# Shaping a minibinder against the major tail protein

The target was the major tail protein.

Target sequence: MHMAGNADNVKLWDGADVLIFTGTGVPSTSATPATLPATITDPWPTDWKYVGLLKGDSGFQDSREWSETDIPAWGYGTVKVSSKDFKDTRKFTALEDNETTFGLIWPGSDDTKIVVPKPANRYIAFQLVDEDGGVERYISKRKARIWAPNWNQVEGQVDGYEFDSRIFPDSNKELYRVQKAA

Starting binder: GAREFYDDVARRRRAVLADPSLTPYQKYLELKRIFYRAERVAKQYEGVTLRGLVAFFQRFRDRLEAQQ

Backbone model:
Amino acid sequence: MHMAGNADNVKLWDGADVLIFTGTGVPSTSATPATLPATITDPWPTDWKYVGLLKGDSGFQDSREWSETDIPAWGYGTVKVSSKDFKDTRKFTALEDNETTFGLIWPGSDDTKIVVPKPANRYIAFQLVDEDGGVERYISKRKARIWAPNWNQVEGQVDGYEFDSRIFPDSNKELYRVQKAA
Amino acid sequence: GAREFYDDVARRRRAVLADPSLTPYQKYLELKRIFYRAERVAKQYEGVTLRGLVAFFQRFRDRLEAQQ
């Protein structure tokens, strides 16, 4: 991840993509047809939909949290802190109003009804291209929780749609499958 | 001005689309690079808006999605 700055390493990302899995089940290289690219050179299977053009002036914005749970013991106060609730939140700003972004903003809505927006649960992928054409992909191991807290139909059409995506670790504490150019 | 900006973007875009050595996926990646480079400098040109730049690029996006 080249988001932290070193003045000599101020690298401009020349491309960024967010993709949303719209298929069923867990994305897999073993499905027929495959629903996960096997390598960095494989194109995305058709069930992965691009969010579209992104506002690119700051790249992806990450934050990381450990949720601590105090476990009281009689007479001793807090004796244990659990770290099972690790959170990694990645933000992106989508510039397009399309079927993919609509489905993230208004899950459960269609052309006959608009329901109160709530987070979408989707496998998500982040694809980054650097100045030299190097490509990196980060494909979530679990469904991310994705929402646009400041979206409405009128407001979001002007300056883009800010999304939060919360990335959860799997049972092996892995956040992403990572693919990088060789 | 805006004319010079879009003429340059269009020229670079046409060169990528016409390049027979690139796969459709590679063309997509190159067009994304052109978009983001243009986005970084767009504020320096009168008459260029982010919405307009997005609209300019959307035609190619539809083609790339169809190639999956």

All structures and binding outcomes here were predicted from computer-built interfaces, and none was measured.

## The binder's second and third helices

The first mutant changed tyrosine 25 to histidine in helix 2 and phenylalanine 57 to isoleucine in helix 3, and its engagement with the target was predicted to suffer. Neither it nor the starting design could be placed reliably on the target, so contacts offered no explanation. The starting design remained the incumbent, the best so far and the parent of the next mutant.

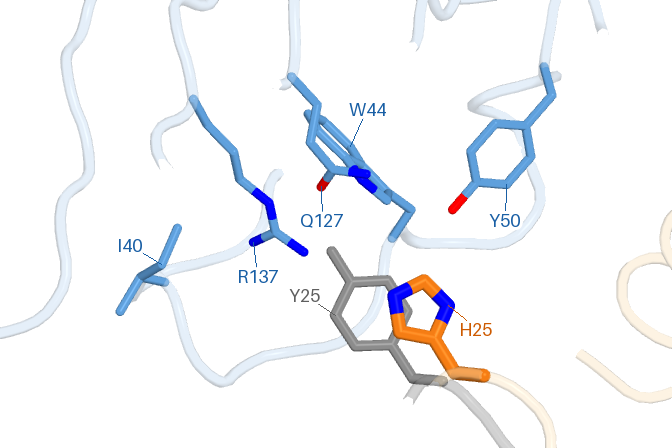
Tyrosine 25 to histidine near target Trp44, Gln127 and Arg137, with the old side chain gray, the new one orange and target residues blue. Dashes in these pictures mark polar contacts in a single prediction; only those that persist from model to model count as bonds in the text.

Next came arginine 40 to tryptophan in helix 2 with glutamine 58 to histidine in helix 3, a pair computed to destabilize binding. The binder's placement was again uncertain, leaving the cause unknown, and neither substitution was kept.

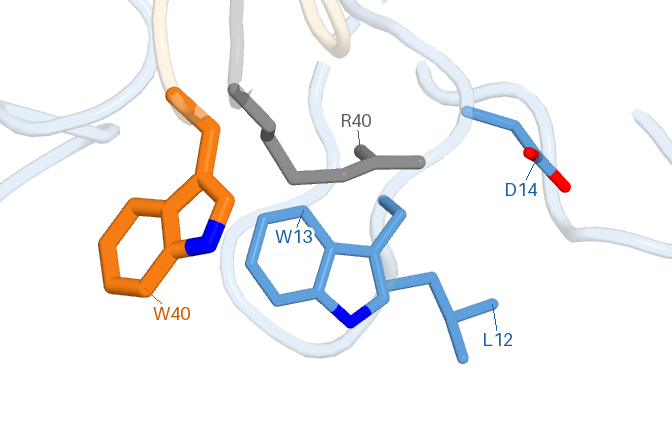
Arginine 40 to tryptophan beside target Leu12, Trp13 and Asp14.

With lysine 32 changed to glutamine in helix 2, predicted binding improved. The binder now had a well-defined position, in which Gln32 lay against target Gly15 and Ala16 and hydrogen-bonded to the target's Ala16 backbone and Asp17. An amide can both donate and accept hydrogen bonds, which probably suited this strand better than lysine's donor-only tip. This mutant became the incumbent.

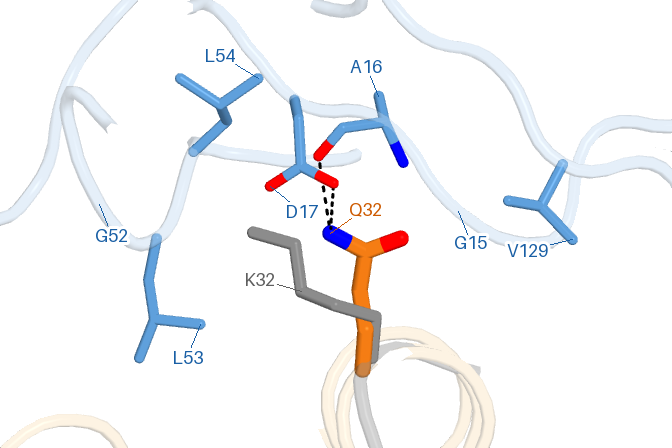
Lysine 32 to glutamine beside target Gly15, Ala16 and Asp17.

The leucine 29 to alanine mutant, also in helix 2, was modelled as a far poorer binder and was dropped. Leu29 had only grazed target Gln127, Val129 and Val135, yet shortening it left no reliable binding arrangement. Those light contacts hardly explained so large a loss, though leucine may have shielded neighboring hydrogen bonds from water.

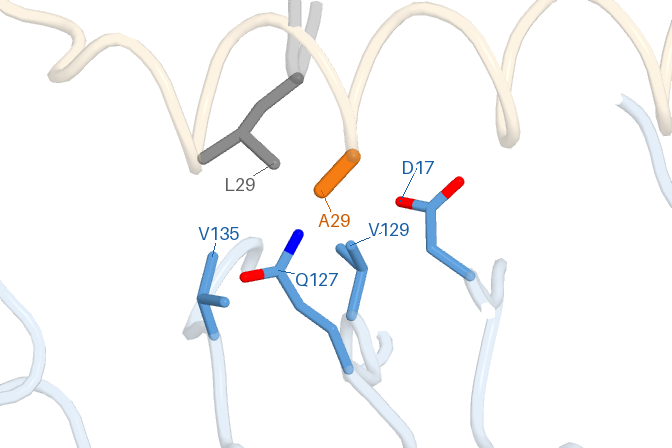
Leucine 29 to alanine near target Gln127, Val129 and Val135.

For arginine 12 to glutamine in helix 1, the prediction was no real difference in affinity. Neither side chain made lasting contact with the target, and the incumbent kept Arg12.

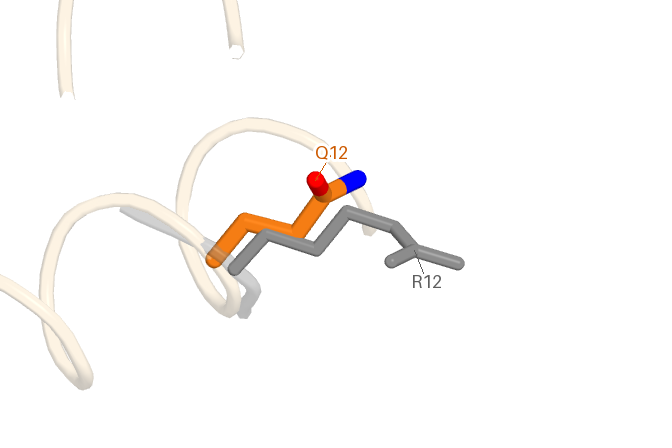
Arginine 12 to glutamine, with no target residue near enough to draw.

## Around the target strand from Asp14 to Asp17

When the binder's arginine 33 became lysine, its expected engagement was enhanced. Arg33 had formed a salt bridge with target Asp14, whereas Lys33 rested against that residue and made a backbone-to-backbone hydrogen bond with it. Further along helix 2, Tyr36 gained packing against target Trp13 and Arg40 bonded to that tryptophan's backbone, although Gln32 stopped packing against target Ala16. The smaller side chain may have let the helix settle more snugly along the strand. Lys33 was carried forward.

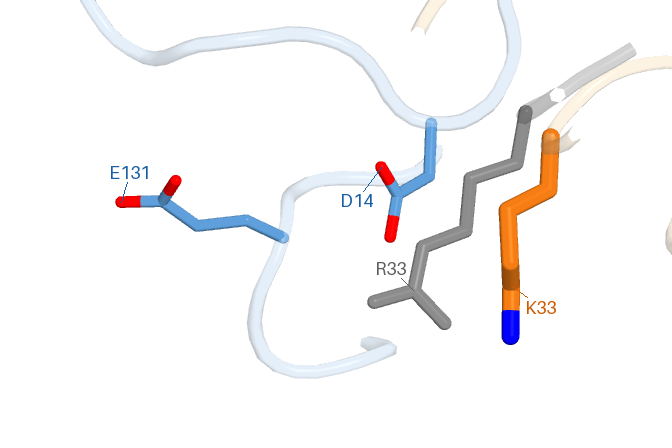
Arginine 33 to lysine near target Asp14 and Glu131.

The next mutant changed tyrosines 25 and 36 to phenylalanine, and the computed verdict was strongly destabilizing for binding. Phe25 still touched target Pro43 but lacked the tyrosine's hydrogen bonds to target Gln127 and Arg137. Phe36 stayed against target Gly15, Ala16 and Gly56 but lost the hydrogen bonds to the target's Ala16 and Leu54 backbones. Target Asp14 also lost its backbone bond with binder Lys33 and its salt bridge with binder Arg37.

Phenylalanine is tyrosine without the hydroxyl, so at least one hydroxyl probably helped anchor the helix, but the paired change could not show which. The incumbent kept both tyrosines.

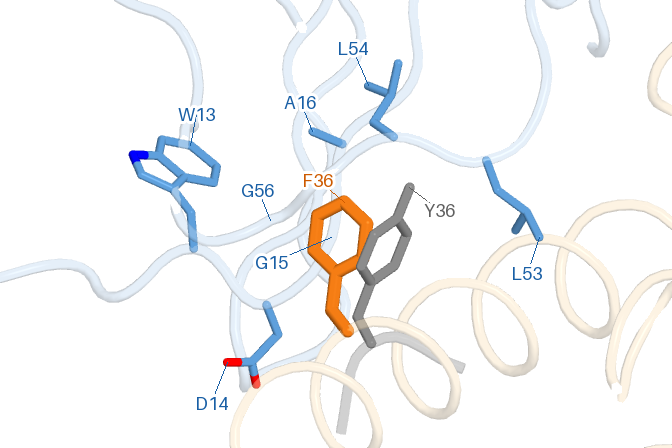
Tyrosine 36 to phenylalanine among target Trp13, Gly15, Ala16, Leu54 and Gly56.

With glutamine 32 changed to glutamate, predicted binding was severely impaired. Gln32 had bonded to the target's Ala16 backbone and Asp17, while the mutant had no dependable placement. Glutamate has nearly the same shape, but its charged form cannot donate a hydrogen bond and would likely repel Asp17. Gln32 stayed.

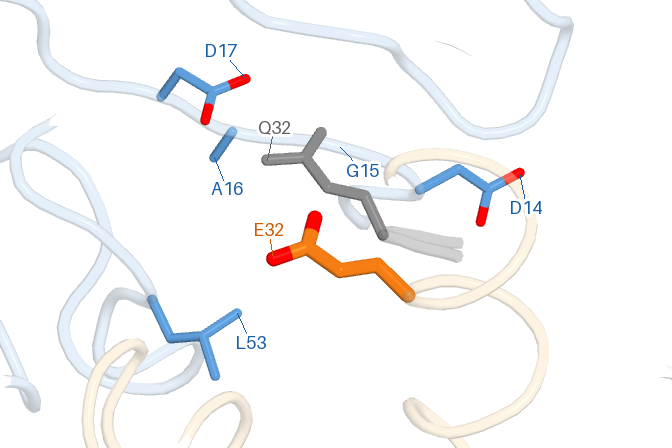
Glutamine 32 to glutamate, laid onto the earlier design's pose, beside target Gly15, Ala16 and Asp17.

## Around the target's Leu53 to Asp57 segment

The mutant combining leucine 29 to glutamine with glutamate 39 to serine was predicted to be a much weaker binder. Leu29 had brushed target Asp14 and Gln127. Glu39, in helix 2, had leaned on target Lys55 and bonded to the backbone of target Gly56, despite the nearby negative charge of target Asp57. No convincing complex remained. Serine may have been too short to reach, but replacing Leu29 had already proved costly, so either substitution could have been responsible. Both were discarded.

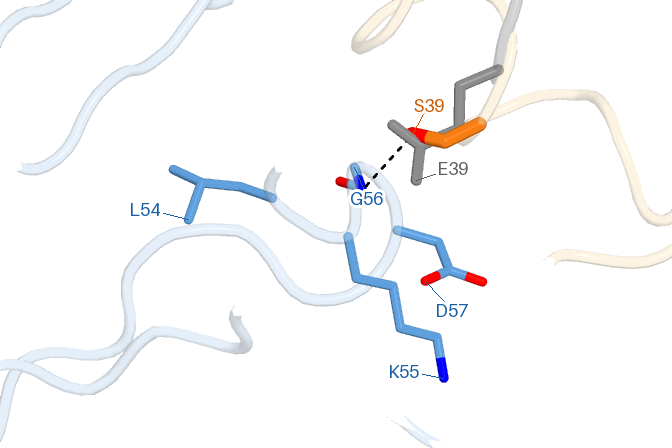
Glutamate 39 to serine near target Lys55, Gly56 and Asp57.

For phenylalanine 35 to valine in helix 2, the calculations pointed to a large loss of affinity. The ring had rested on target Leu53, and without it the binder could not be positioned with confidence. Valine is also hydrophobic, but it is shorter and branches next to the backbone, which probably cost both reach and helix stability. Phe35 was retained.

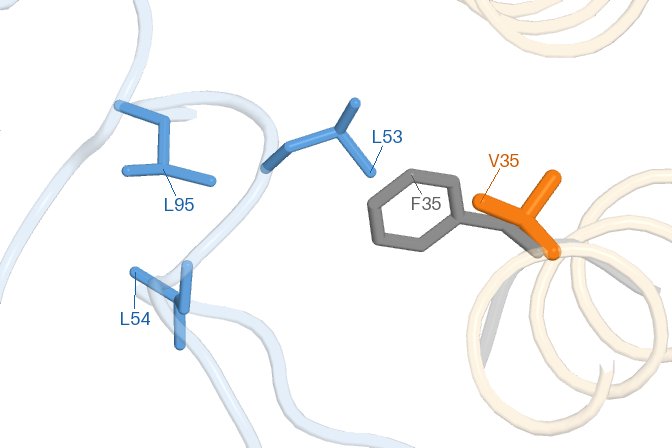
Phenylalanine 35 to valine facing target Leu53, Leu54 and Leu95.

When the binder took on phenylalanine 35 to tryptophan and lysine 43 to histidine, its predicted engagement was impaired. Trp35 kept contact with target Leu53, reached target Leu95 and bonded to the target's Leu54 backbone. However, His43 in helix 2 gave up the lysine's salt bridge to target Asp57, and binder Gln32 and Lys33 lost their bonds to the target strand's backbone. Local gains seemed to be outweighed by losses elsewhere, though neither substitution was tested alone. The incumbent stood.

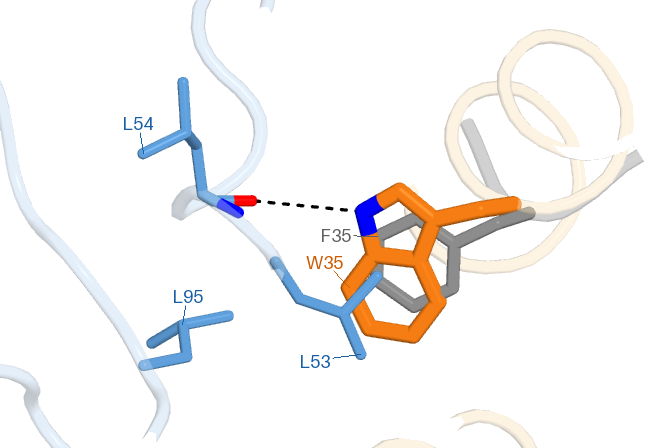
Phenylalanine 35 to tryptophan facing target Leu53, Leu54 and Leu95.

Returning lysine 33 to arginine while changing glutamate 39 to phenylalanine was computed to destabilize binding greatly. Arg33 recovered its salt bridge with target Asp14 and reached target Val129 and Glu131. Phe39 lay against target Lys55 and Gly56 but could not hydrogen-bond as glutamate had. Binder Tyr36 also lost target Trp13, and binder Lys43 lost target Asp57. Arginine had already fared worse than lysine at position 33, and a nonpolar ring in these polar surroundings plausibly added to the cost. Neither was kept.

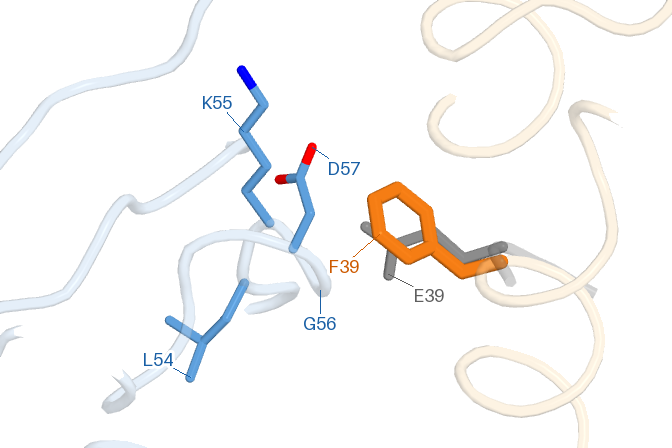
Glutamate 39 to phenylalanine near target Lys55, Gly56 and Asp57.

With tyrosine 36 changed to methionine, modelled binding was far weaker. Tyr36 had bridged the target's strand and loop, bonding to the backbones of Ala16 and Leu54. Met36 kept only the packing against target Gly15 and Ala16, and binder Tyr28 lost its hold on target Asp17. A flexible, nonpolar chain apparently could not replace a rigid ring tipped with a hydroxyl, so Tyr36 remained.

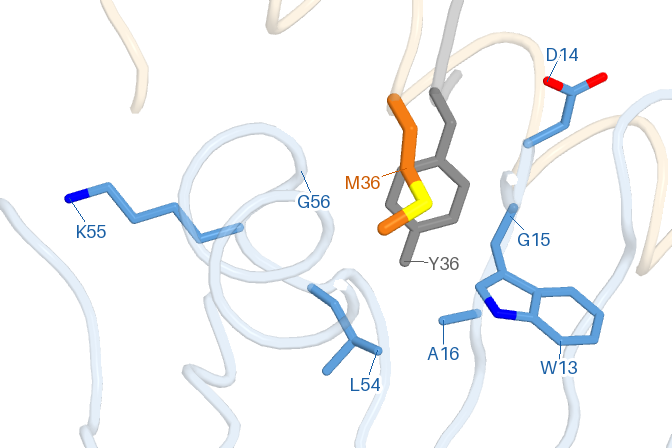
Tyrosine 36 to methionine among target Trp13, Gly15, Ala16, Leu54 and Gly56.

## The target's Leu53 patch and the binder's periphery

The mutant carrying phenylalanine 57 to tyrosine and arginine 63 to alanine, both in helix 3, was predicted to be an improved binder. Phe57 had only skimmed target Leu53, whereas Tyr57 sat against it. Position 63 had no persistent target contact before or after. Closer packing was a plausible explanation, but the substitutions were never separated, and both entered the incumbent.

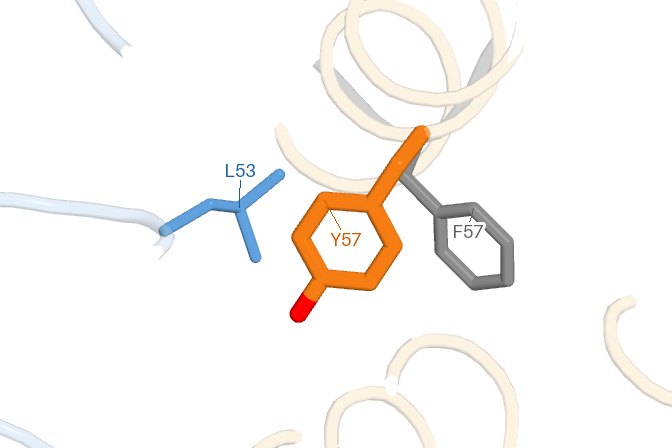
Phenylalanine 57 to tyrosine beside target Leu53.

For phenylalanine 35 to isoleucine, the expected result was a steep drop in affinity. With the ring that had covered target Leu53 gone, the binder's placement became uncertain, as it had with valine. Isoleucine also branches next to the backbone, and its result suggested that hydrophobicity alone was not enough here. The incumbent was unchanged.

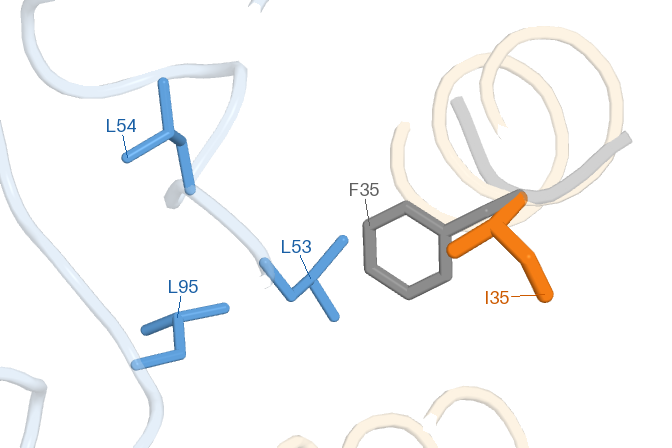
Phenylalanine 35 to isoleucine facing target Leu53, Leu54 and Leu95.

When the binder took on arginine 13 to methionine in helix 1 and alanine 42 to tyrosine in helix 2, its predicted engagement was enhanced. Neither position touched the target consistently, before or after. Binder Tyr36 gained packing against target Leu53 and lost its bond to the target's Ala16 backbone. These contacts did not readily explain the gain, which may have come from a shift within the binder. Both substitutions were kept.

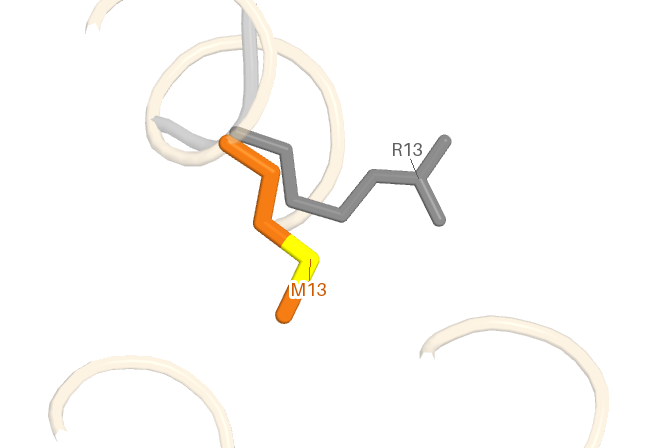
Arginine 13 to methionine, with no target residue near enough to draw.

## The whole interface

That mutant was the best overall, with a confidently modelled interface and far better predicted binding than the start. Its new residues were Met13, Gln32, Lys33, Tyr42, Tyr57 and Ala63.

Final binder: GAREFYDDVARRMRAVLADPSLTPYQKYLELQKIFYRAERVYKQYEGVTLRGLVAFYQRFRDALEAQQ

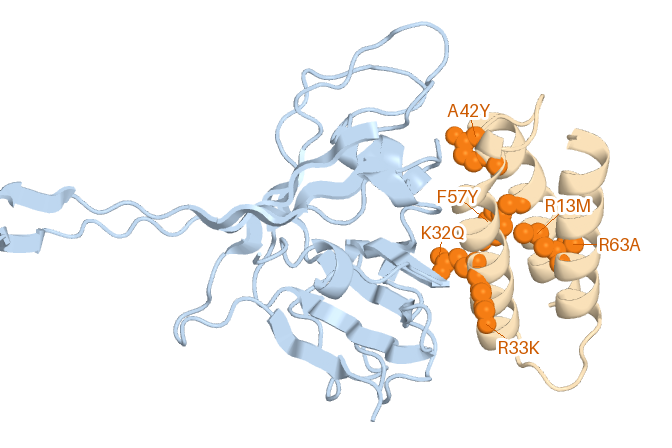
The final complex, with the target pale blue, the binder pale orange and side chains that differ from the start as orange spheres.

The predictions favored a binder whose second helix offered hydrogen bonds to the target's backbone. Position 32 did best with a neutral amide facing target Ala16 and Asp17, and position 33 with lysine rather than arginine. Position 36 favored tyrosine, which finally spanned target Trp13, Gly15 and Leu53 and bonded to the Leu54 backbone. Around these, binder Arg37 and Arg40 paired with target Asp14, Glu39 bonded to target Gly56, Tyr28 to target Asp17, and Tyr25 to target Gln127 and Arg137, though none was varied alone.

The predictions also favored hydrophobic cover for target Leu53 and Leu95, supplied by the aromatic ring of binder Phe35 together with Leu50, Val54 and Tyr57 from helix 3. Beside this patch, binder Gln58 and Arg61 gave polar partners to target Glu96.

They argued against a charge at binder position 32, alanine in place of Leu29, valine or isoleucine at 35, and methionine at 36. Less certainly, because the evidence came from paired substitutions, they also disfavored removing the hydroxyls of binder Tyr25 and Tyr36 or replacing Glu39.